The target is a secreted protein from Micrococcaceae, or possibly one domain of it.

Target sequence: MGRTLYIDVDGVICPFGPEGTTGWGSAWCHVDAGLLPVAYARELVDGLNSLARAEGVRCVWLTSWEELAPQYLCPAIGLDGGTWPYLSSTGPSGGTGWWKLRAIQDDVETTGPDAVAWIDDQLDFEAEAQAWARLLGRRIRLVSPYPRLGISPTDLAAVRTFLTQPMF

Starting binder: MDQEAYREFRRTYVELRRQGRDEEAFELMVDFVREHAPYGDPDFDPSDFDDPDDAYDFFRFLIRSFK

Predicted structure:
């Protein structure tokens, strides 16, 4: 049993606005990532690479990029997520509502992680996802960045602490 | 909005770009945006897609609705 990070791309790693630069210092980058041109902070990518190497941490793409995240985004921005699994929008059917919620619920049930971090800029607007997280209690941490900013250094630090703390 | 239509579009678009067929990829993206843009959006006018920067801005906007 381990600790799983579920992570989106747009509005999370690759924010929609220039405001992302205010949190990350000098190395703000732009690149064509195949599907879209993206902007990102090199320090964020370095931090995610470091988190993915932490013992017992499994990282999973939960993004409408699906297979394009490991295939095109990762080499374009230097993120070592090319081998992370991705969850498909065509995964097991079983209900209505937000496809990402059904996908993460299925993956959590199948893999049985001790802790779950979920980073997605839409989470503040997804009442069913929030209700599900309340059922899991301290086992799950939701992070909903503002999409023009994406993940902040504070967000990443909190997620790292959550996923690497001893469980009792 | 049709998530399957988006999935098929994005695979074709990226493959065309990988092959260096940028004009075909751009035309596909414009067609997709025109077909799937919400009616009545004051920020959207498909007749203005002569400027590639405007087309990419609308594409980025539309992608948010598939999240």
């Amino acid at each position: 049993m381990g600790r799983t990070l579920y992570i989106d791309v747009d509005g999370v790693i690759c924010p929609f606005g220039p405001e992302g630069t205010t949190g990350w210092g000098s190395a703000w980058c732009h690149v064509d990532a195949g599907l879209l041109p993206v902007a990102y902070a090199r320090e964020l990518v370095d931090g995610l690479n470091s988190l993915a190497r932490a013992e017992g941490v499994r990282c999973v793409w939960l993004t409408s990029w699906e297979e394009l995240a490991p295939q095109y985004l990762c080499p374009a921005i230097g993120l070592d997520g090319g081998t992370w699994p991705y969850l498909s929008s065509t995964g097991p059917s079983g209900g209505t509502g937000w496809w990402k919620l059904r996908a993460i619920q299925d993956d959590v049930e199948t893999t049985g992680p001790d802790a779950v971090a979920w980073i997605d800029d839409q989470l503040d607007f997804e009442a069913e996802a929030q209700a599900w997280a309340r059922l899991l209690g301290r086992r799950i941490r939701l992070v909903s960045p503002y999409p023009r900013l994406g993940i902040s250094p504070t967000d990443l630090a909190a997620v790292r602490t959550f996923l690497t703390q001893p469980m009792f | 909005m049709d998530q399957e239509a988006y999935r098929e579009f994005r695979r074709t678009y990226v493959e065309l770009r990988r092959q260096g067929r940028d004009e075909e990829a751009f035309e596909l993206m414009v067609d997709f945006v025109r077909e799937h843009a919400p009616y009545g959006d004051p920020d959207f006018d498909p007749s203005d897609f002569d400027d590639p920067d405007d087309a990419y801005d609308f594409f980025r906007f539309l992608i948010r609705s598939f999240k």

All structures and changes in binding described here are predictions, not measurements.

The first mutant carries R10D, and its interface with the target is predicted to be far less stable. In the starting design, Arg10 of the binder's first helix makes salt bridges with the target's Glu66 and Glu67, hydrogen-bonds to the backbone of Ser64 and lies against Leu68. The mutant cannot be placed on the target with any confidence, presumably because aspartate is too short for those contacts and brings negative charge toward the glutamates.

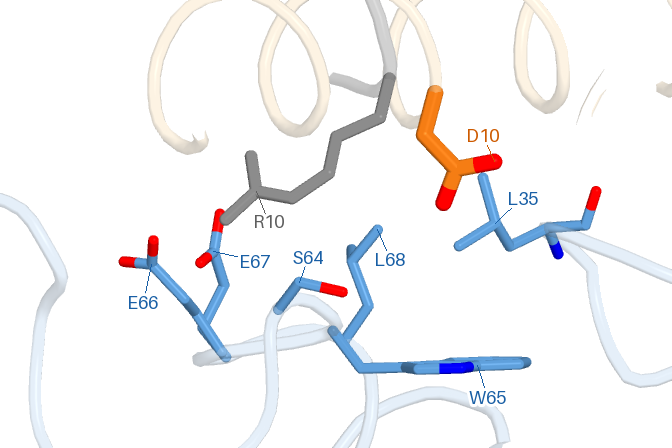
R10D laid onto the starting pose near target Ser64, Glu66, Glu67 and Leu68, with the old side chain gray, the new one orange and target residues blue. These views use one predicted model apiece and draw its polar contacts as dashes; the description keeps to bonds found in a majority of the models.

With Y6M, R7L, R18T and R64K together, the modelled complex stays about as stable as before. Binder position 6 lets go of the target's Ser64, position 7 gives up its salt bridge to Glu66, and Thr18 settles against Tyr72. In the binder's fourth helix, Arg64 only rested on the target's Phe16, whereas Lys64 also pairs with Asp8 and Asp121 and hydrogen-bonds to the backbone of Asp10. Gains and losses may be cancelling, and the starting design is retained.

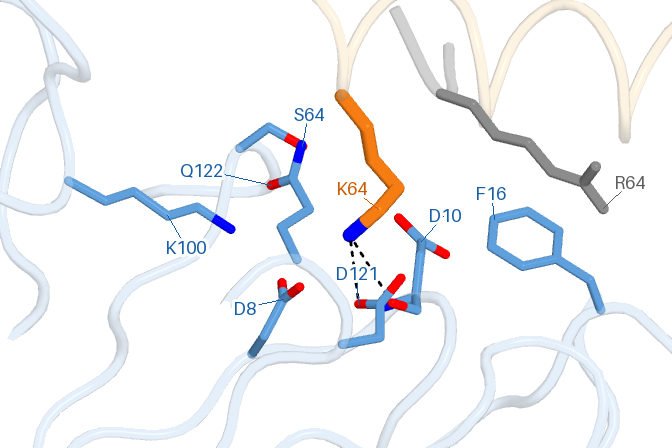
R64K with target Asp8, Asp10, Phe16 and Asp121.

With R64K and K67R, the binder is expected to bind more tightly. The target's acidic cluster of Asp8, Asp10 and Asp121 was originally served by the binder's terminal Lys67. Lys64 now takes that role, while Arg67 lies against the target's Trp98, forms a backbone hydrogen bond with Trp99 and reaches Glu126. The benefit probably comes from engaging both acidic sites at once, though the substitutions cannot be credited separately. This becomes the best design so far.

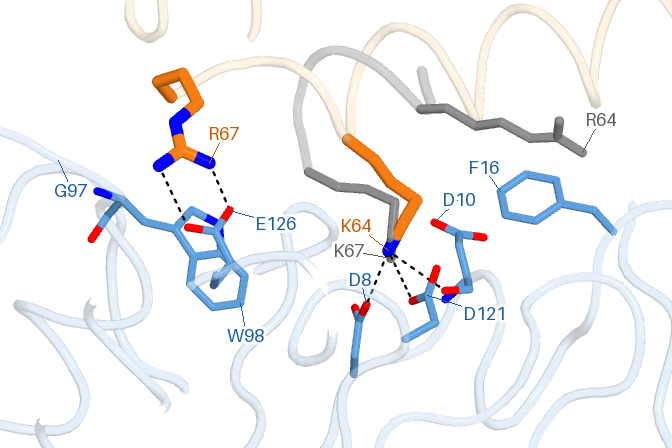
R64K and K67R with target Asp8, Asp10, Trp98, Asp121 and Glu126.

For R67Q, the model expects binding to fall. Gln67 finds hydrogen bonds to the target's Ser64 and Lys100 and to Trp98 and Trp99, but it loses the Glu126 salt bridge and no longer lies along Trp98. A long cation seems to be worth more here than neutral hydrogen bonds, so Arg67 stays.

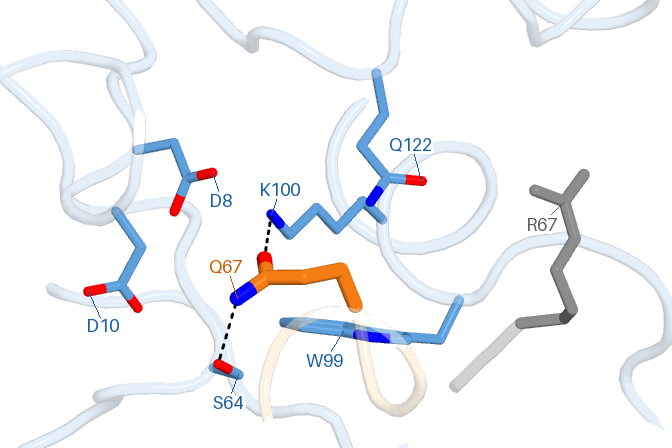
R67Q with target Ser64, Trp99, Lys100 and Gln122, the old binder laid onto the new pose.

The modelled complex suggests that R18I with Y56M loosens binding relative to the best design so far. Ile18 touches the target's Tyr72 but cannot hydrogen-bond to it as Arg18 did. In the binder's fourth helix, Tyr56 covered both Leu36 and Pro37 of the target, while methionine reaches only the proline. Either loss could be responsible, and neither substitution is kept.

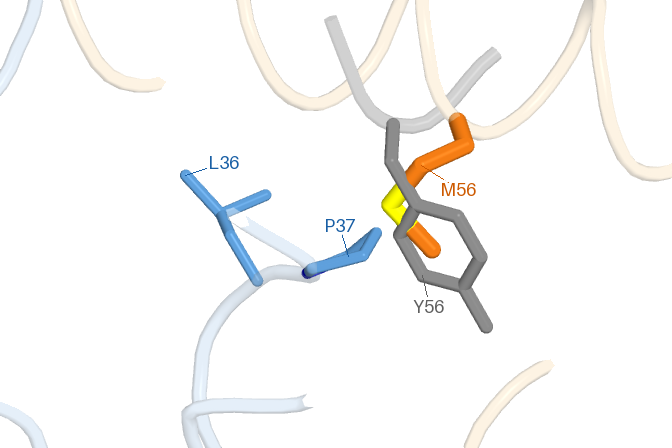
Y56M with target Leu36 and Pro37.

The Q3K mutant, modelled on the target, is seemingly a stronger binder. Near the start of the first helix, Gln3 hydrogen-bonded to the target's Ser89. Lysine gives up that bond but lies against both Ser89 and Trp99, and the binder's Phe59 and Ile63 pick up contacts with Leu35 and Ser64. The longer side chain and its positive charge may suit this generally acidic surface, although it forms no salt bridge. Lys3 is carried forward.

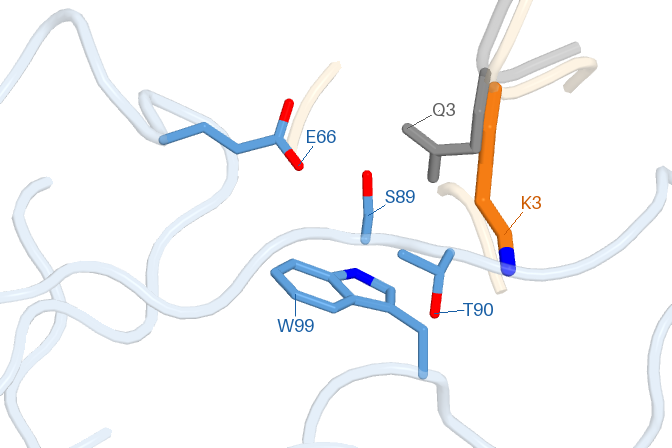
Q3K with target Glu66, Ser89, Thr90 and Trp99.

After R10K and F59E, the interface is plausibly much less stable. Lys10 still hydrogen-bonds to the backbone of the target's Ser64 but loses Glu66, Glu67 and Leu68, so it seems that charge alone does not reproduce arginine's broad guanidinium group. Glu59 hardly reaches the target's Leu35 and Leu36, a hydrophobic patch that phenylalanine covered and that offers a carboxylate nothing. Both substitutions could contribute, and both are dropped.

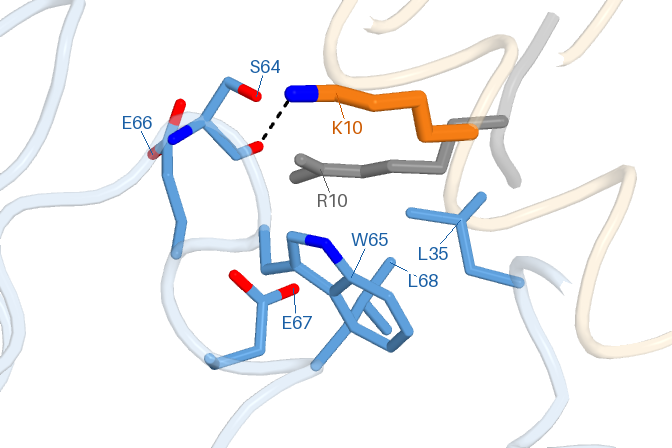
R10K with target Leu35, Ser64, Glu66, Glu67 and Leu68.

Owing to Y6P, R10W, R17L and D57N together, the predicted complex weakens sharply. No reliable binding arrangement emerges, so only the old contacts can guide us. The binder's Tyr6 held the target's Ser64, Arg10 paired with Glu66 and Glu67, and Arg17 bound Asp32 and the backbone of Gly34, whereas Asp57 only grazed Phe16. Stripping out so much polar anchoring, with a proline that may also distort the first helix, probably explains the result. None is kept.

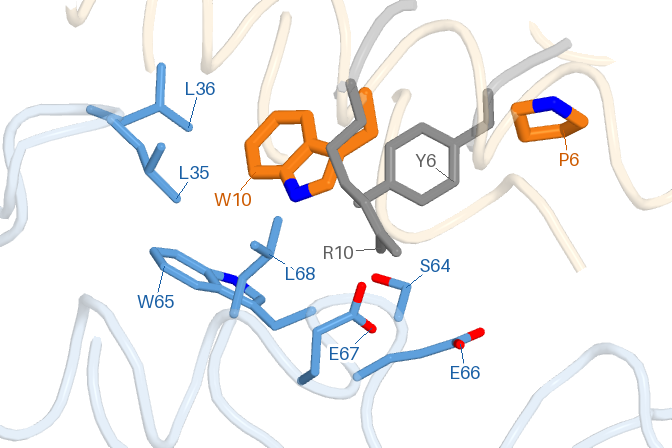
R10W and Y6P with target Leu35, Ser64, Glu66, Glu67 and Leu68.

With R60N alone, the binder is expected to bind far less tightly. From the fourth helix, Arg60 lies across the target's Phe16 and Leu36, pairs with Asp10 and hydrogen-bonds to the backbone of Pro15. Asparagine touches only Leu36 and Pro37, and the whole binder shifts, with its Tyr6 leaving the target's Ser64. Arginine's combination of reach and charge appears to fix the binder's position, and it is retained.

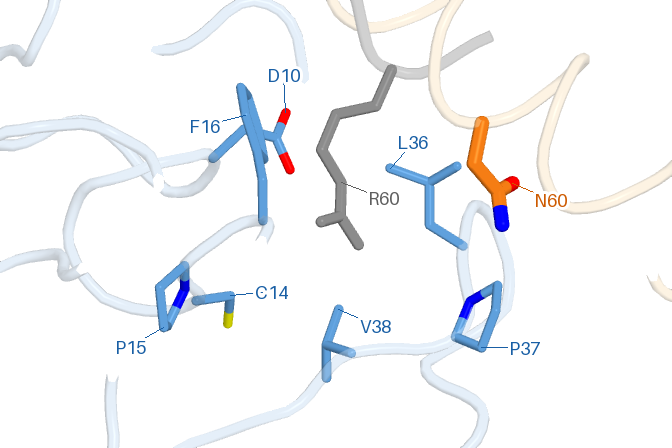
R60N with target Asp10, Pro15, Phe16, Leu36 and Pro37.

For R10Q with F66V, the model expects binding to fall. Gln10 keeps the hydrogen bond to the target's Ser64 backbone and the contact with Leu68, but cannot form the salt bridges, although the binder's Arg7 now pairs with Glu67. In the binder's tail, Val66 only skims Ser64 and Trp99, which phenylalanine contacted properly. The loss fits a need for arginine at position 10, but valine may share the blame. The best design so far is unchanged.

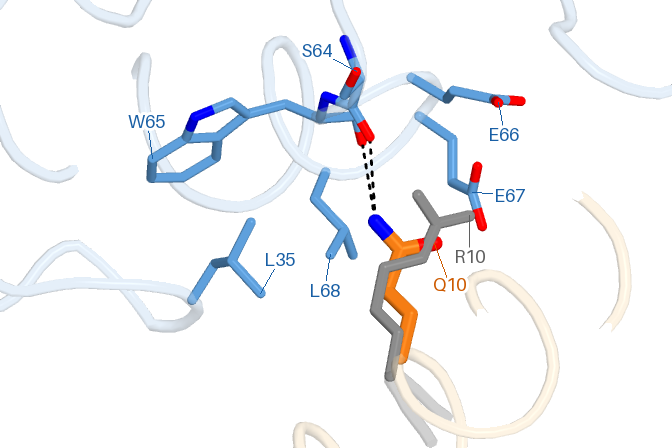
R10Q with target Leu35, Ser64, Glu66, Glu67 and Leu68.

Modelling suggests that R11K, Y56F, D57F and F61L together tighten binding. Binder position 11 has no persistent contact before or after, and Phe56 covers the target's Leu36 and Pro37 just as tyrosine did. Phe57 and Leu61 both close onto the target's Phe16, which their predecessors only brushed. Better burial of that ring is a reasonable explanation, though no single substitution can claim it. All four enter the best design so far.

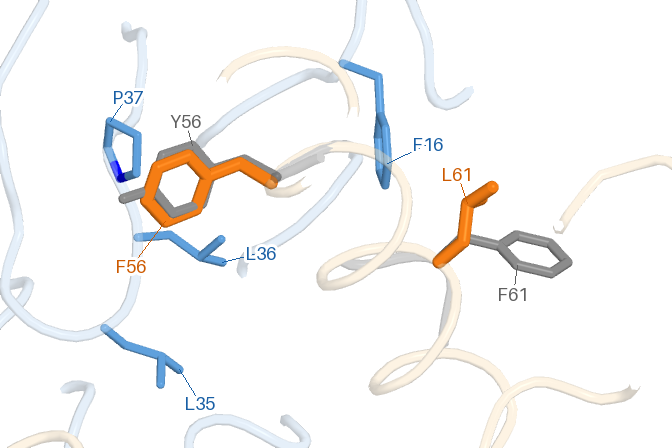
Y56F and F61L with target Phe16, Leu36 and Pro37.

The mutant combining F56Y, F59L, I63M and F66V is seemingly no different as a binder in the model. Tyr56 makes the same contacts as phenylalanine, and Leu59 keeps the target's Leu36 but loses Leu35. Met63 adds side-chain contacts with Leu35, Ser64 and Trp65 to the backbone hydrogen bond that isoleucine made, perhaps compensating. Position 66 is marginal here with either residue, which hints that R10Q was the costlier partner of F66V earlier. Nothing is carried forward.

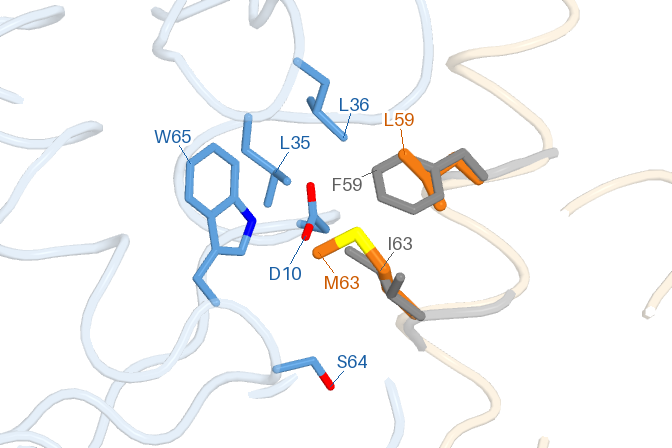
I63M and F59L with target Leu35, Leu36, Ser64 and Trp65.

After V33I and I63M, the interface is plausibly as stable as before. Position 33, in the binder's second helix, makes no lasting target contact either way. Met63 again spreads over the target's Leu35, Ser64 and Trp65, and now Leu36 too, while the binder's Lys3 slips off Trp99 and Lys64 sits less snugly against Asp10. Touching more of the target does not necessarily improve the prediction, and neither substitution is adopted.

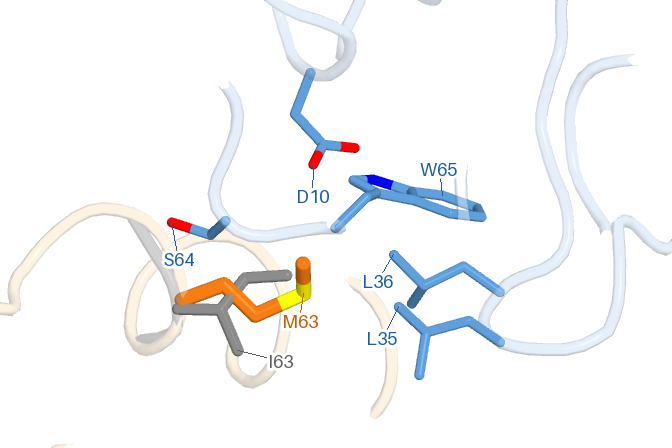
I63M with target Leu35, Leu36, Ser64 and Trp65.

Owing to E4F and V14M, the modelled complex strengthens. The binder's Glu4 had no stable partner, whereas Phe4 rests on the target's Thr90. Val14 contacted the target's Leu68 and Tyr72, and the longer methionine keeps these while extending to Gly34 and Leu35. Filling that largely hydrophobic patch probably helps, as may removing a negative charge, but the effects are not separated. This is now the best design so far.

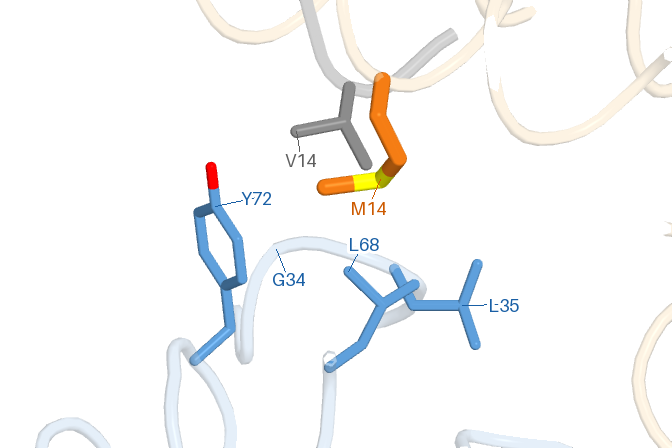
V14M with target Gly34, Leu35, Leu68 and Tyr72.

With F57E, the binder is expected to bind about as tightly. Glutamate all but loses the contact that Phe57 made with the target's Phe16. That contact therefore looks dispensable, perhaps because the binder's Arg60, Leu61 and Lys64 still surround the ring, and it is unlikely to explain the earlier four-substitution gain by itself. With no predicted advantage to the change, Phe57 stays.

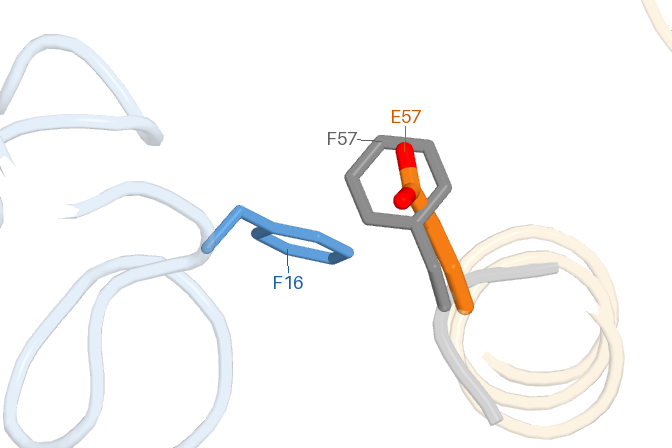
F57E with target Phe16.

For Y6W, F56L, F59W and R67M together, the model expects binding to fall steeply. Trp6 still touches the target's Ser64 but loses tyrosine's hydrogen bond to its backbone. Leu56 lets go of Leu36, Trp59 lets go of Leu35, and Met67 keeps only hydrogen bonds through its backbone, with no salt bridge to Glu126. The damage may well be cumulative, and the set is discarded.

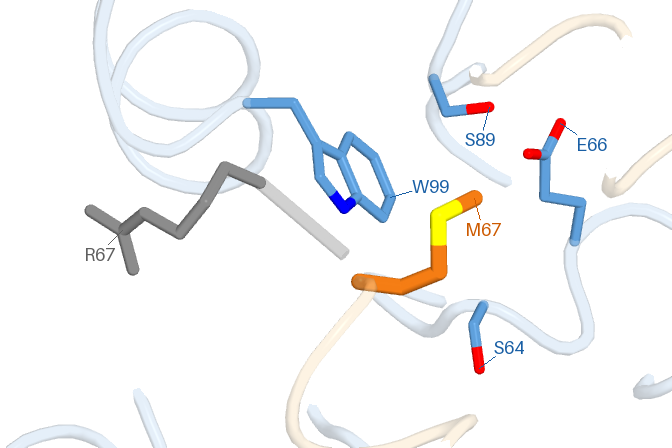
R67M with target Ser64, Glu66, Ser89 and Trp99, the old binder laid onto the new pose.

The modelled complex suggests that P38E leaves binding essentially unchanged. This position lies in a binder loop where neither proline nor glutamate has a sustained contact with the target, which probably explains the indifference. Pro38 is retained.

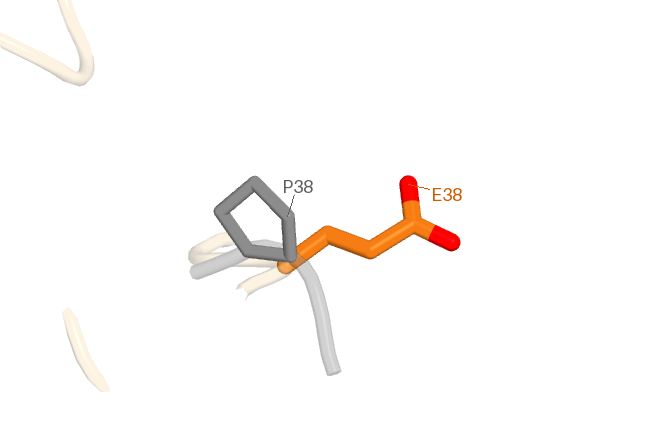
P38E, with no target residue close enough to be drawn.

The mutant carrying F56E and K64R is seemingly a weaker binder in the model. Glu56 keeps the target's Pro37 but loses Leu36, as methionine and leucine did there. Arg64 holds on to Phe16, Asp121 and Gln122 but loses Asp8 and Asp10, suggesting that lysine's compact ammonium group fits the acidic cluster better. Either substitution could account for the decline, and neither is kept.

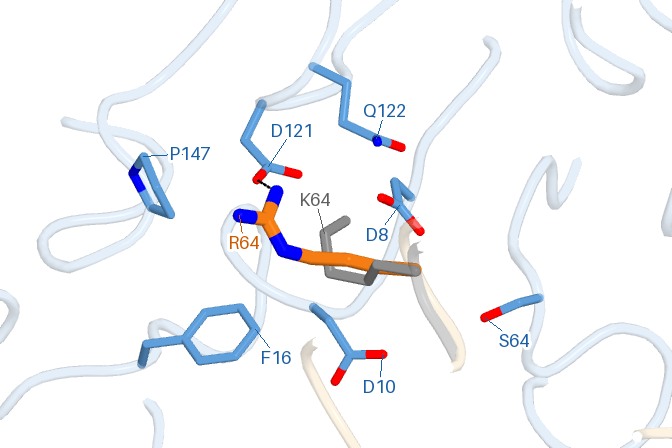
K64R with target Asp8, Asp10, Phe16, Asp121 and Gln122.

The best design overall carries Q3K, E4F, R11K, V14M, Y56F, D57F, F61L, R64K and K67R. It is predicted to bind far better than the starting design, with a confidently modelled interface.

Final binder: MDKFAYREFRKTYMELRRQGRDEEAFELMVDFVREHAPYGDPDFDPSDFDDPDDAFFFFRLLIKSFR

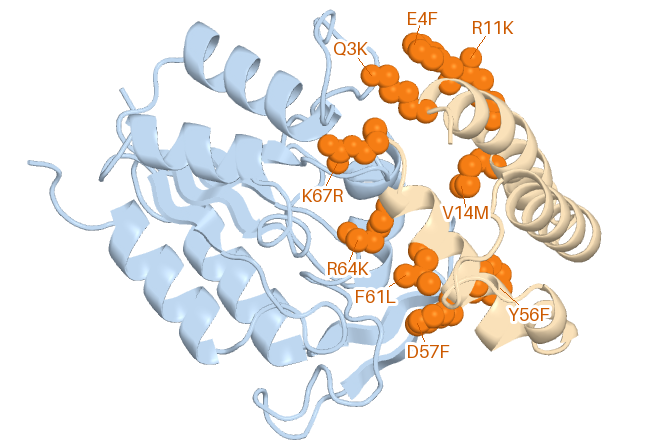
The whole final complex, with the target pale blue, the binder pale orange and the side chains that differ from the start as orange spheres.

The predictions favor a binder that meets this target's acidic residues with well-placed cations from its first helix, fourth helix and tail. Single substitutions make the strongest case for Arg10, beside the target's Glu66, Glu67 and Ser64 backbone, and Arg60, across Asp10 and Phe16. They also support Arg67, reaching Glu126, and Lys3, near Ser89. Position 64 appears to prefer lysine for the target's Asp8 and Asp121, though it never changes alone. The binder's Tyr6, Arg17 and Arg18 add polar contacts with Ser64, Asp32 and Tyr72, also without individual tests.

Around these, the models favor hydrophobic cover: phenylalanine or tyrosine at binder position 56 for the target's Leu36 and Pro37, and phenylalanine or perhaps leucine at 59 for the Leu35 and Leu36 patch. Met14 between the target's Leu35, Leu68 and Tyr72, Leu61 against Phe16 and Phe4 on Thr90 all arrive in favorable combinations. Binder positions 38 and 57, and probably 33, 63 and 66, allow some latitude. The changes to avoid, on these predictions, are shortening, neutralizing or reversing the charge of the anchoring arginines, assuming that lysine and arginine are interchangeable, and placing carboxylates against the target's Leu35 and Leu36.